Antibody design against an Aliidongia Hint domain

The target is a Hedgehog/Intein (Hint) domain-containing protein from Aliidongia.

Target sequence (residues named without a prefix): MVVLATVDGNDLTWIAADRSLIVTRHGRIIRFTSGDIDVVTAPGSTDPVADGAVAAGDCMRLLDFPKAQLFSVPAQSTLAATGQARVTLLHGEITTRSFTETGISHPLAWEFENHFYLDAETKRVWQSNQNVTPQLPPIKIRVLRPYSGDIA

Starting antibody Fv (heavy chain H: and light chain L:, each numbered sequentially): VH: DVQLVESGGGLVQPGGSRKLSCAASGFTFSDNFMHWVRQAPEMGLEWVAYISKKGLVKYYGDTVKGRFTISRDNPKNTLFLQMTSLRSEDTAMYYCARVESYDLDPNKGFDYWGQGTSVTVSS VL: NIMLTQSPSSLAVSAGERVTMSCKSTQSLSQSYDGKSFLAWYQQKPGQSPKLLIYWASTRASGVPDRFTGSGSGTDFTLTINSVQPEDLAVYYCHQQYSVPTFGGGTKLEIK

Predicted complex (target, then binder):
């Protein structure tokens, strides 16, 4: 379980009890820090998910791994709409639009498959399963209650 | 011992089909990206295709795209190249090669190659 | 796609001489000052499969003699053989692994 620690525009920082840190932008994990692992999405990326504009199409992310001294590592991927899925919220289920992202990082010889489940109306990512680094299994995120940015 | 052994080559008529195999041993096959590389007589190396560890991602060179299909059977440690609509310019020695990577170590290129299997497309 | 251009296409030298050959890419094969360059060099002796010599632009593969040295970064790469031996007769290829793989056209080395 993680808790929302800070908000900076569309960037949400979540902290776990073990001091692991996740930063999301429109539901895309743009930073993950836990123990010896640190991965950050670098500037120059083209990412419809992080832009809040998920649609079928291509992504090109650049990943930094500061502790491994690897920088601007390309990860190319393609998003495809894959139908509908039901997602469990705190007080019930909703039907979402599902997207599958299939990608590769050529320099790392690393393939990945990510899943995003979007609100049909608001386009909020309610659930995702995201590969952030070859060092870890996919990270599951479930939003039980949406953050409201009314007053901050 | 890492070993890669190609088979399935031979003489084929233009427009024909052929399926090449690459049998792998001495390493964990499913932990490696696998590639096909070819070399026409008296010519340089041409990359043909690759397939990712789980087969989620496949890429093809422009000269073979739409005609060749790469696949793998991880339980059987075997890589395949299905070739169709063969042309005389597909005449070459076909090599399989592996790319090993783990964690964040960037890939080192093709550290092991098979000895190749020859395909001749001739009428 | 990233294209690799090798030069010269061929050269001949006497044993013991120093040989330098070039590989140039249409795009940078590293994205930072300190980043690894995703370029490899292969040796193909007559009648044999290619053999990995150098990876990450400058790292020798296991069992490769010290006379082989890779250098360069960004778009410009060099393979040097400091004291050519008769067994170094081969075609040498560069290969990039930054994106969809491509090979250079090769440099043929002959020993006089």
């Amino acid at each position: 379980m993680v808790v929302l620690a800070t908000v900076d525009g569309n960037d949400l920082t979540w902290i776990a009890a073990d001091r692991s840190l996740i930063v999301t932008r429109h539901g895309r994990i743009i930073r993950f820090t836990s123990g010896d692992i640190d991965v950050v999405t670098a500037p120059g990326s083209t990412d419809p998910v992080a832009d809040g504009a998920v649609a079928a199409g291509d992504c090109m992310r650049l990943l930094d791994f500061p502790k491994a001294q690897l920088f601007s590592v390309p990860a190319q991927s393609t998003l495809a709409a894959t139908g509908q899925a039901r997602v469990t919220l705190l007080h019930g289920e909703i039907t979402t639009r599902s997207f599958t992202e299939t990608g590769i990082s050529h320099p790392l010889a690393w393939e990945f498959e990510n899943h995003f489940y979007l609100d049909a109306e608001t386009k909020r990512v309610w659930q995702s399963n995201q590969n952030v680094t070859p060092q870890l299994p996919p990270i599951k995120i479930r939003v039980l209650r949406p953050y409201s940015g009314d007053i901050a | 011992d890492v070993q890669l052994v190609e088979s399935g080559g031979g003489l084929v008529q233009p427009g024909g089909s052929r399926k090449l195999s690459c049998a792998a041993s001495g390493f964990t096959f499913s932990d490696n990206f696998m590639h096909w590389v070819r070399q026409a007589p008296e010519m340089g190396l041409e990359w043909v295709a690759y397939i990712s560890k789980k087969g989620l991602v496949k890429y093809y060179g422009d000269t073979v795209k739409g005609r060749f299909t790469i696949s793998r059977d991880n339980p059987k440690n075997t890589l395949f190249l299905q070739m169709t609509s063969l042309r005389s310019e597909d005449t070459a020695m076909y090599y399989c090669a592996r790319v090993e990577s783990y964690d964040l170590d960037p890939n080192k290129g093709f550290d092991y190659w098979g000895q190749g299997t020859s395909v001749t497309v001739s009428s | 796609n990233i294209m690799l251009t090798q030069s010269p296409s061929s050269l001949a030298v006497s044993a013991g001489e120093r040989v330098t050959m070039s590989c140039k890419s249409t795009q940078s094969l590293s994205q930072s000052y300190d980043g690894k360059s995703f370029l490899a060099w292969y040796q193909q002796k007559p009648g044999q499969s290619p053999k990995l010599l150098i990876y990450w632009a400058s790292t020798r593969a296991s069992g490769v003699p010290d006379r082989f040295t890779g250098s360069g970064s960004g778009t410009d790469f060099t393979l040097t053989i400091n004291s050519v031996q008769p067994e170094d007769l081969a075609v040498y290829y560069c290969h990039q692994q930054y994106s969809v793989p491509t090979f250079g056209g090769g440099t043929k080395l002959e020993i006089k």

All structures and binding changes here are computed predictions, not experimental observations.

1. Q: In the starting design, H:F33 (CDR-H1) rests on I104, A109 and W110, H:Y59 (CDR-H2) rests on target H106, and L:S99 (CDR-L3) grazes that histidine. Do H:F33→Y, H:Y59→W and L:S99→D undermine what the binder already does well?

A: Yes, they undermine predicted binding. The tyrosine hydrogen-bonds to the A109 backbone but leaves I104, the tryptophan shifts to I104, and the aspartate bonds to Q76. Losing the backbone bonds from H:K53 and H:L56 to E111 may outweigh these gains.

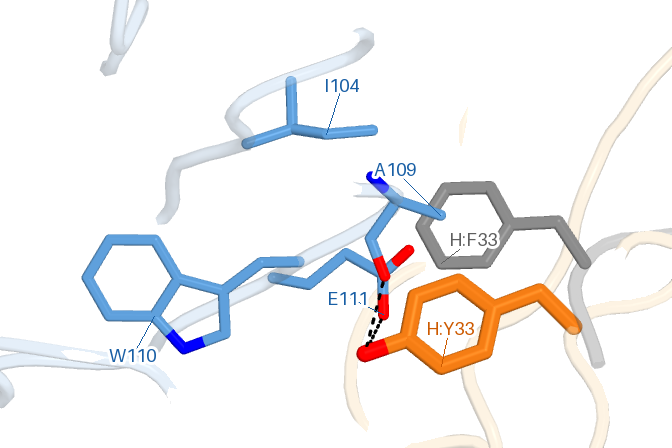
H:F33→Y beside I104, A109, W110 and E111, with the old side chain gray, the new one orange and target residues blue. Throughout, dashed lines are the polar contacts of just the one model drawn; the text goes by what most predictions agree on, which may be fewer bonds.

2. Q: L:S32 (CDR-L1) only brushes F71. Would you expect L:S32→I to destabilise the complex?

A: No, the model has it stabilised, and this becomes the running best. Isoleucine packs against L70, and L:Y98 picks up P107, although H:N107 loses a hydrogen bond. A nonpolar side chain probably suits this greasy target loop better than serine does.

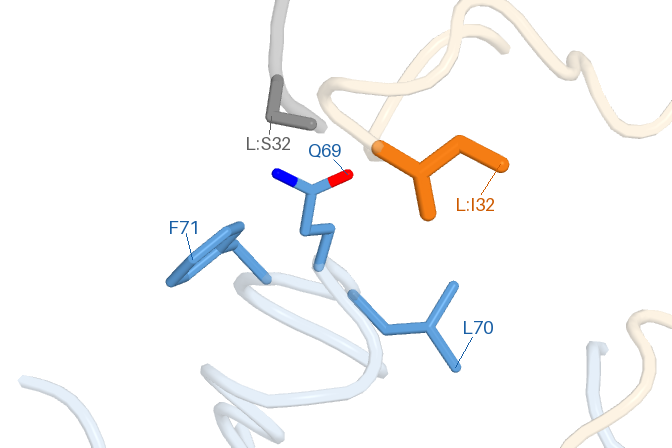
L:S32→I near Q69, L70 and F71, with the old binder overlaid on the new pose.

3. Q: H:L56 (CDR-H2) holds E111 through packing and a backbone hydrogen bond, H:L104 (CDR-H3) nestles against F65, P134 and Q135, and L:Y33 (CDR-L1) lies on F71. Does the binder bind better with H:L56→N, H:L104→M and L:Y33→M?

A: No, it is predicted to bind far worse. Both methionines keep the old partners, and H:M104 adds A68, but the asparagine hardly reaches E111. That loosened hold is a plausible cause, though the swaps cannot be separated.

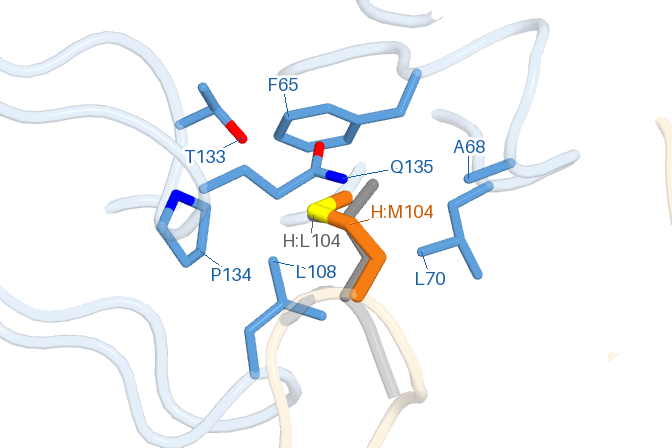
H:L104→M among F65, A68, L70, L108, T133, P134 and Q135.

4. Q: H:G55 (CDR-H2) skims E111, and L:Q97 (CDR-L3) skims target H106 and P107. Do H:G55→S and L:Q97→P undermine the running best?

A: No, predicted binding improves, and both swaps carry forward. The contacts do not explain why: both positions stay marginal, and H:S101 loses its hold on A109. Either swap might steady its loop.

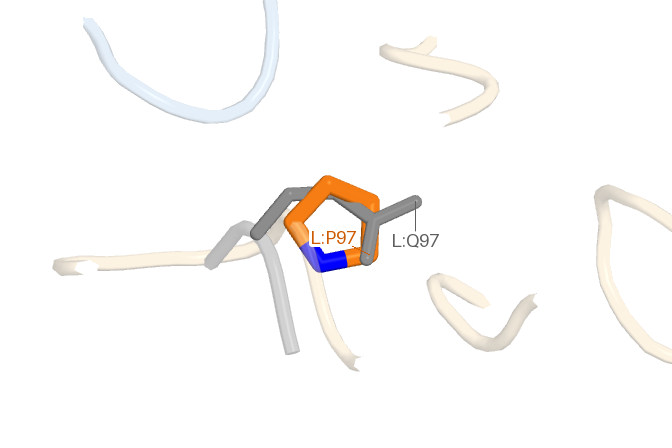
L:Q97→P, with no target residue near enough to draw.

5. Q: In CDR-H2, H:Y50 packs on I104 and target H106 and hydrogen-bonds to the latter, while the H:K53 backbone bonds to E111. H:S101 (CDR-H3) grazes L108 and A109. Would you expect H:Y50→T, H:K53→P and H:S101→I to destabilise the complex?

A: Yes, it is likely destabilised. Threonine makes no lasting contact, and isoleucine only brushes A109. Proline packs on E111 but has no backbone NH to donate. The lost reach and hydrogen bonds probably both matter.

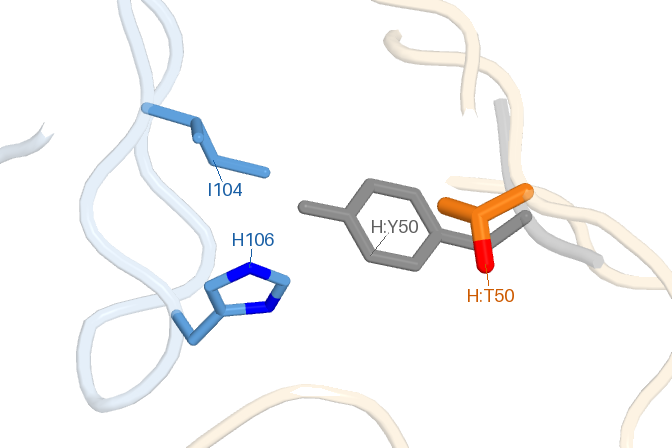
H:Y50→T with target I104 and H106.

6. Q: L:D34 (CDR-L1) has no stable contact with the target. Does the binder bind better with L:D34→E?

A: No, predicted binding is about the same, so the running best stands. Glutamate keeps the charge and also finds no partner, which probably explains the indifference.

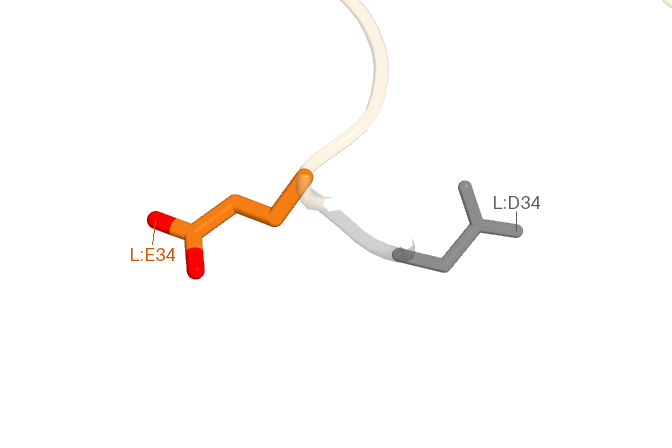
L:D34→E with the old binder overlaid on the new pose and no target residue close enough to show.

7. Q: H:L56 bonds to E111 and packs on it and E113, while H:L104 sits against F65, P134 and Q135. Do H:L56→F and H:L104→P undermine the running best?

A: Yes, the prediction is far worse. The model cannot place the binder reliably, so no new contacts can be read. Extra bulk in CDR-H2 or a constrained CDR-H3 backbone could be responsible.

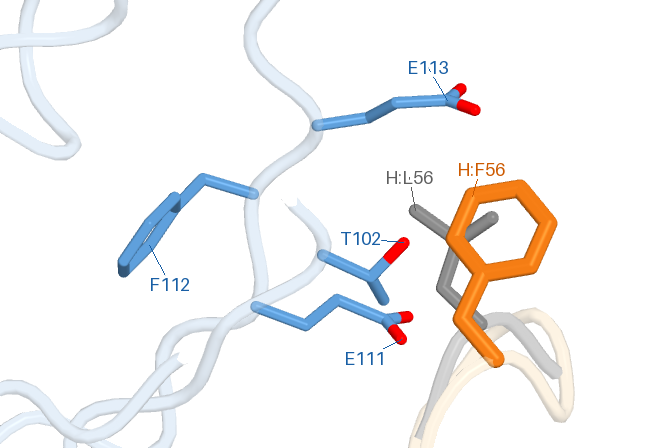
H:L56→F with T102, E111, F112 and E113.

8. Q: H:S101 lightly touches L108 and A109, and H:L104 covers F65, P134 and Q135. Would you expect H:S101→F and H:L104→N to destabilise the complex?

A: Yes, the computed loss is large. Phenylalanine finds no steady partner. Asparagine bonds to and packs on Q135 but abandons F65 and P134, suggesting that a polar bond is poor compensation for nonpolar packing here.

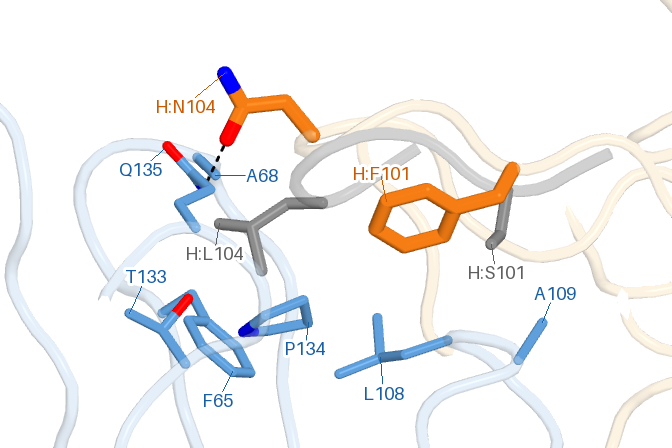
H:L104→N and H:S101→F near F65, A68, L108, A109, T133, P134 and Q135.

9. Q: H:P106 (CDR-H3) just reaches L70 and P107, L:Y33 rests on F71, and L:D34 has no steady partner. Does the binder bind better with H:P106→M, L:Y33→T and L:D34→E?

A: Yes, it is predicted to bind better, and all three join the running best. Methionine and threonine both pack on L70, threonine bonds to the Q69 backbone, and H:S101 regains its bond to A109. L:E34 stays unengaged and was neutral alone, so the gain probably comes from one or both of the other swaps.

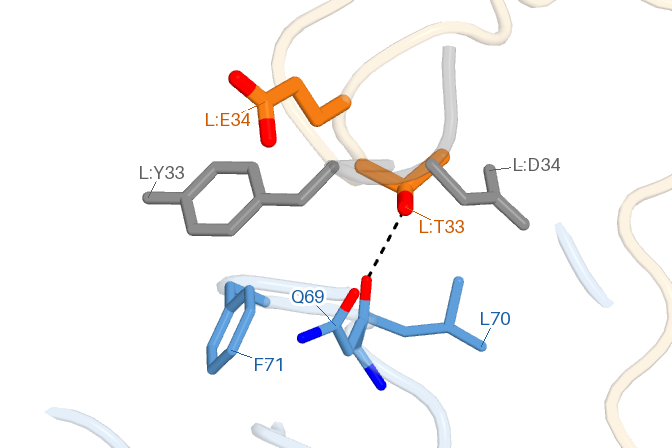
L:Y33→T and L:D34→E beside Q69, L70 and F71.

10. Q: H:Y50 packs on and hydrogen-bonds to target H106, which L:S99 only grazes. Do H:Y50→I and L:S99→D undermine the running best?

A: Yes, modelled binding weakens. Isoleucine scarcely meets I104 or the histidine. Aspartate again bonds to Q76, but L:I32 loses F71, V73 and P107. Either the missing tyrosine or this light-chain rearrangement could account for the decline.

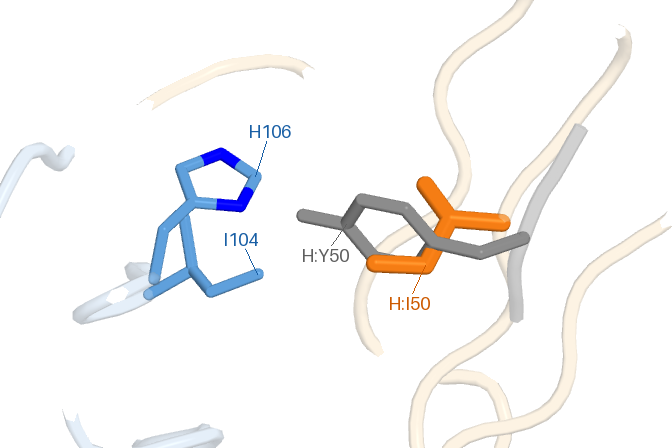
H:Y50→I next to target I104 and H106.

11. Q: H:L56 lies against E111 and E113. L:I32 now packs on L70, V73 and P107 and shares a backbone bond with F71. Would you expect H:L56→E and L:I32→V to destabilise the complex?

A: Yes, the prediction is a less stable complex. The new glutamate loses the backbone bond to E111 and sits close to both target glutamates, where repulsion is likely. The shorter valine gives up P107 while keeping the other contacts.

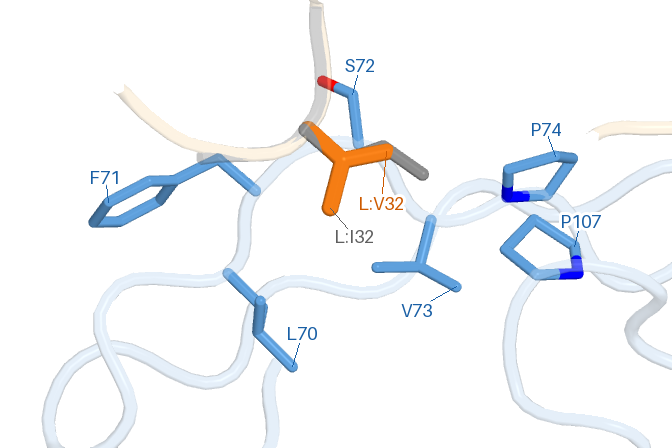
L:I32→V among L70, F71, S72, V73, P74 and P107.

12. Q: H:L104 leans on F65, P134 and Q135, and H:M106 on L70. Does the binder bind better with H:L104→T and H:M106→F?

A: No, expected binding is far worse. Phenylalanine keeps L70 and adds L108, but threonine retains only a faint touch on Q135. Uncovering F65 and P134 may be costly, and the bonds from H:S101 to A109 and L:I32 to F71 also vanish.

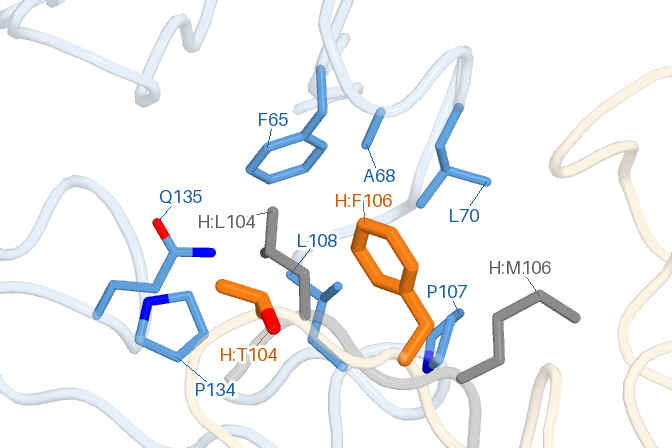
H:L104→T and H:M106→F with F65, A68, L70, P107, L108, P134 and Q135.

13. Q: H:Y50 hydrogen-bonds to target H106, H:L104 packs on F65, P134 and Q135, and L:P97 skims target H106 and P107. Do H:Y50→F, H:L104→F and L:P97→A undermine the running best?

A: Yes, predicted binding falls sharply. H:F104 adds A68, L70 and L108, so wider contact is no guarantee. H:F50 still packs but lacks the hydrogen-bonding hydroxyl, and alanine remains marginal while removing proline's rigidity. The contacts alone do not explain so large a drop.

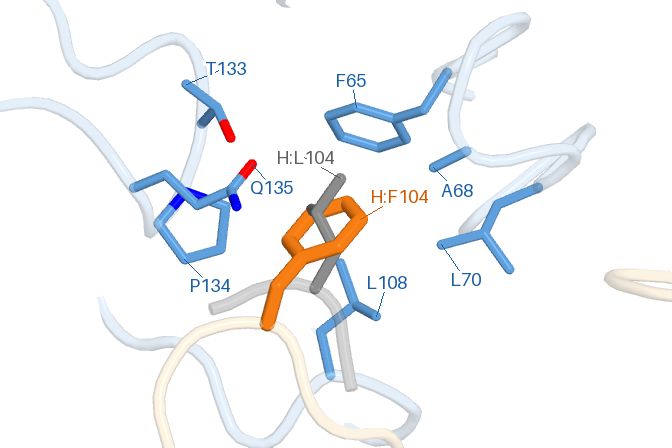
H:L104→F among F65, A68, L70, L108, T133, P134 and Q135.

14. Q: H:V57 (CDR-H2) rests on I104, L:Q31 (CDR-L1) brushes F71, and L:Y98 (CDR-L3) packs on P74 and P107. Would you expect H:V57→F, L:Q31→I and L:Y98→R to destabilise the complex?

A: Yes, the model has it strongly destabilised. Phenylalanine spreads over T102, G103, I104 and E111, but isoleucine finds no partner and arginine only grazes target H106 and P107. L:I32 also loses F71 and P107. Aromatic rings pack well against prolines, so removing the tyrosine probably contributes.

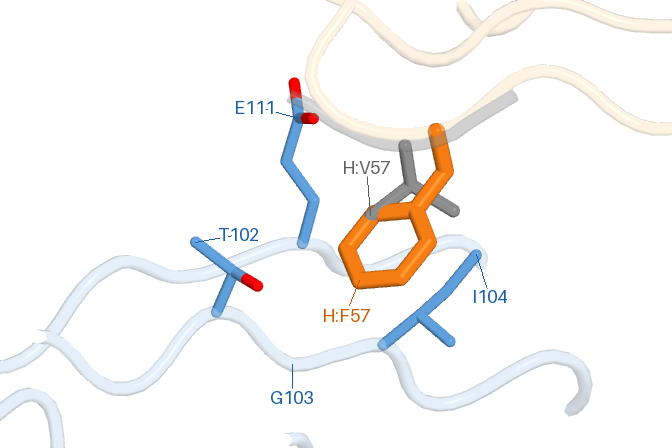
H:V57→F beside T102, G103, I104 and E111.

The overall best comes from step 9 and carries H:G55→S, H:P106→M, L:S32→I, L:Y33→T, L:D34→E and L:Q97→P. It is predicted to bind far better than the start, with a confidently modelled interface.

Final sequence: VH: DVQLVESGGGLVQPGGSRKLSCAASGFTFSDNFMHWVRQAPEMGLEWVAYISKKSLVKYYGDTVKGRFTISRDNPKNTLFLQMTSLRSEDTAMYYCARVESYDLDMNKGFDYWGQGTSVTVSS VL: NIMLTQSPSSLAVSAGERVTMSCKSTQSLSQITEGKSFLAWYQQKPGQSPKLLIYWASTRASGVPDRFTGSGSGTDFTLTINSVQPEDLAVYYCHQPYSVPTFGGGTKLEIK

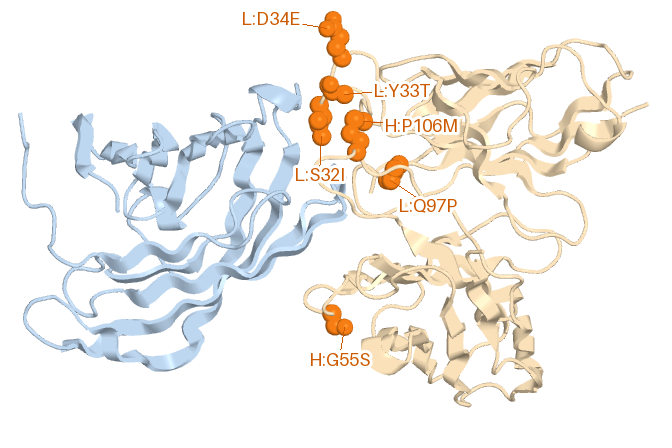
The final complex, with the target pale blue, the binder pale orange and the changed side chains as orange spheres.

Against this target, the predictions favor nonpolar packing around L70, supplied by L:I32, H:M106 and L:T33, whose small polar residue also bonds to the Q69 backbone. They favor aromatics at H:F33 over I104, A109 and W110, and at L:F38 and L:Y98 against P107. Target H106 is best served by H:Y50, with both ring and hydroxyl. E111 is held by H:S52 and the CDR-H2 backbone, with an uncharged leucine at H:56, while H:S101 and H:N107 bond to the target backbone.

The predictions also favor keeping leucine at H:104 against F65, P134 and Q135: every design replacing it fares far worse, although each carries other swaps. They argue against negative charge beside E111 and E113, disturbing the CDR-H2 backbone bonds, and adding bulk merely to touch more of the target.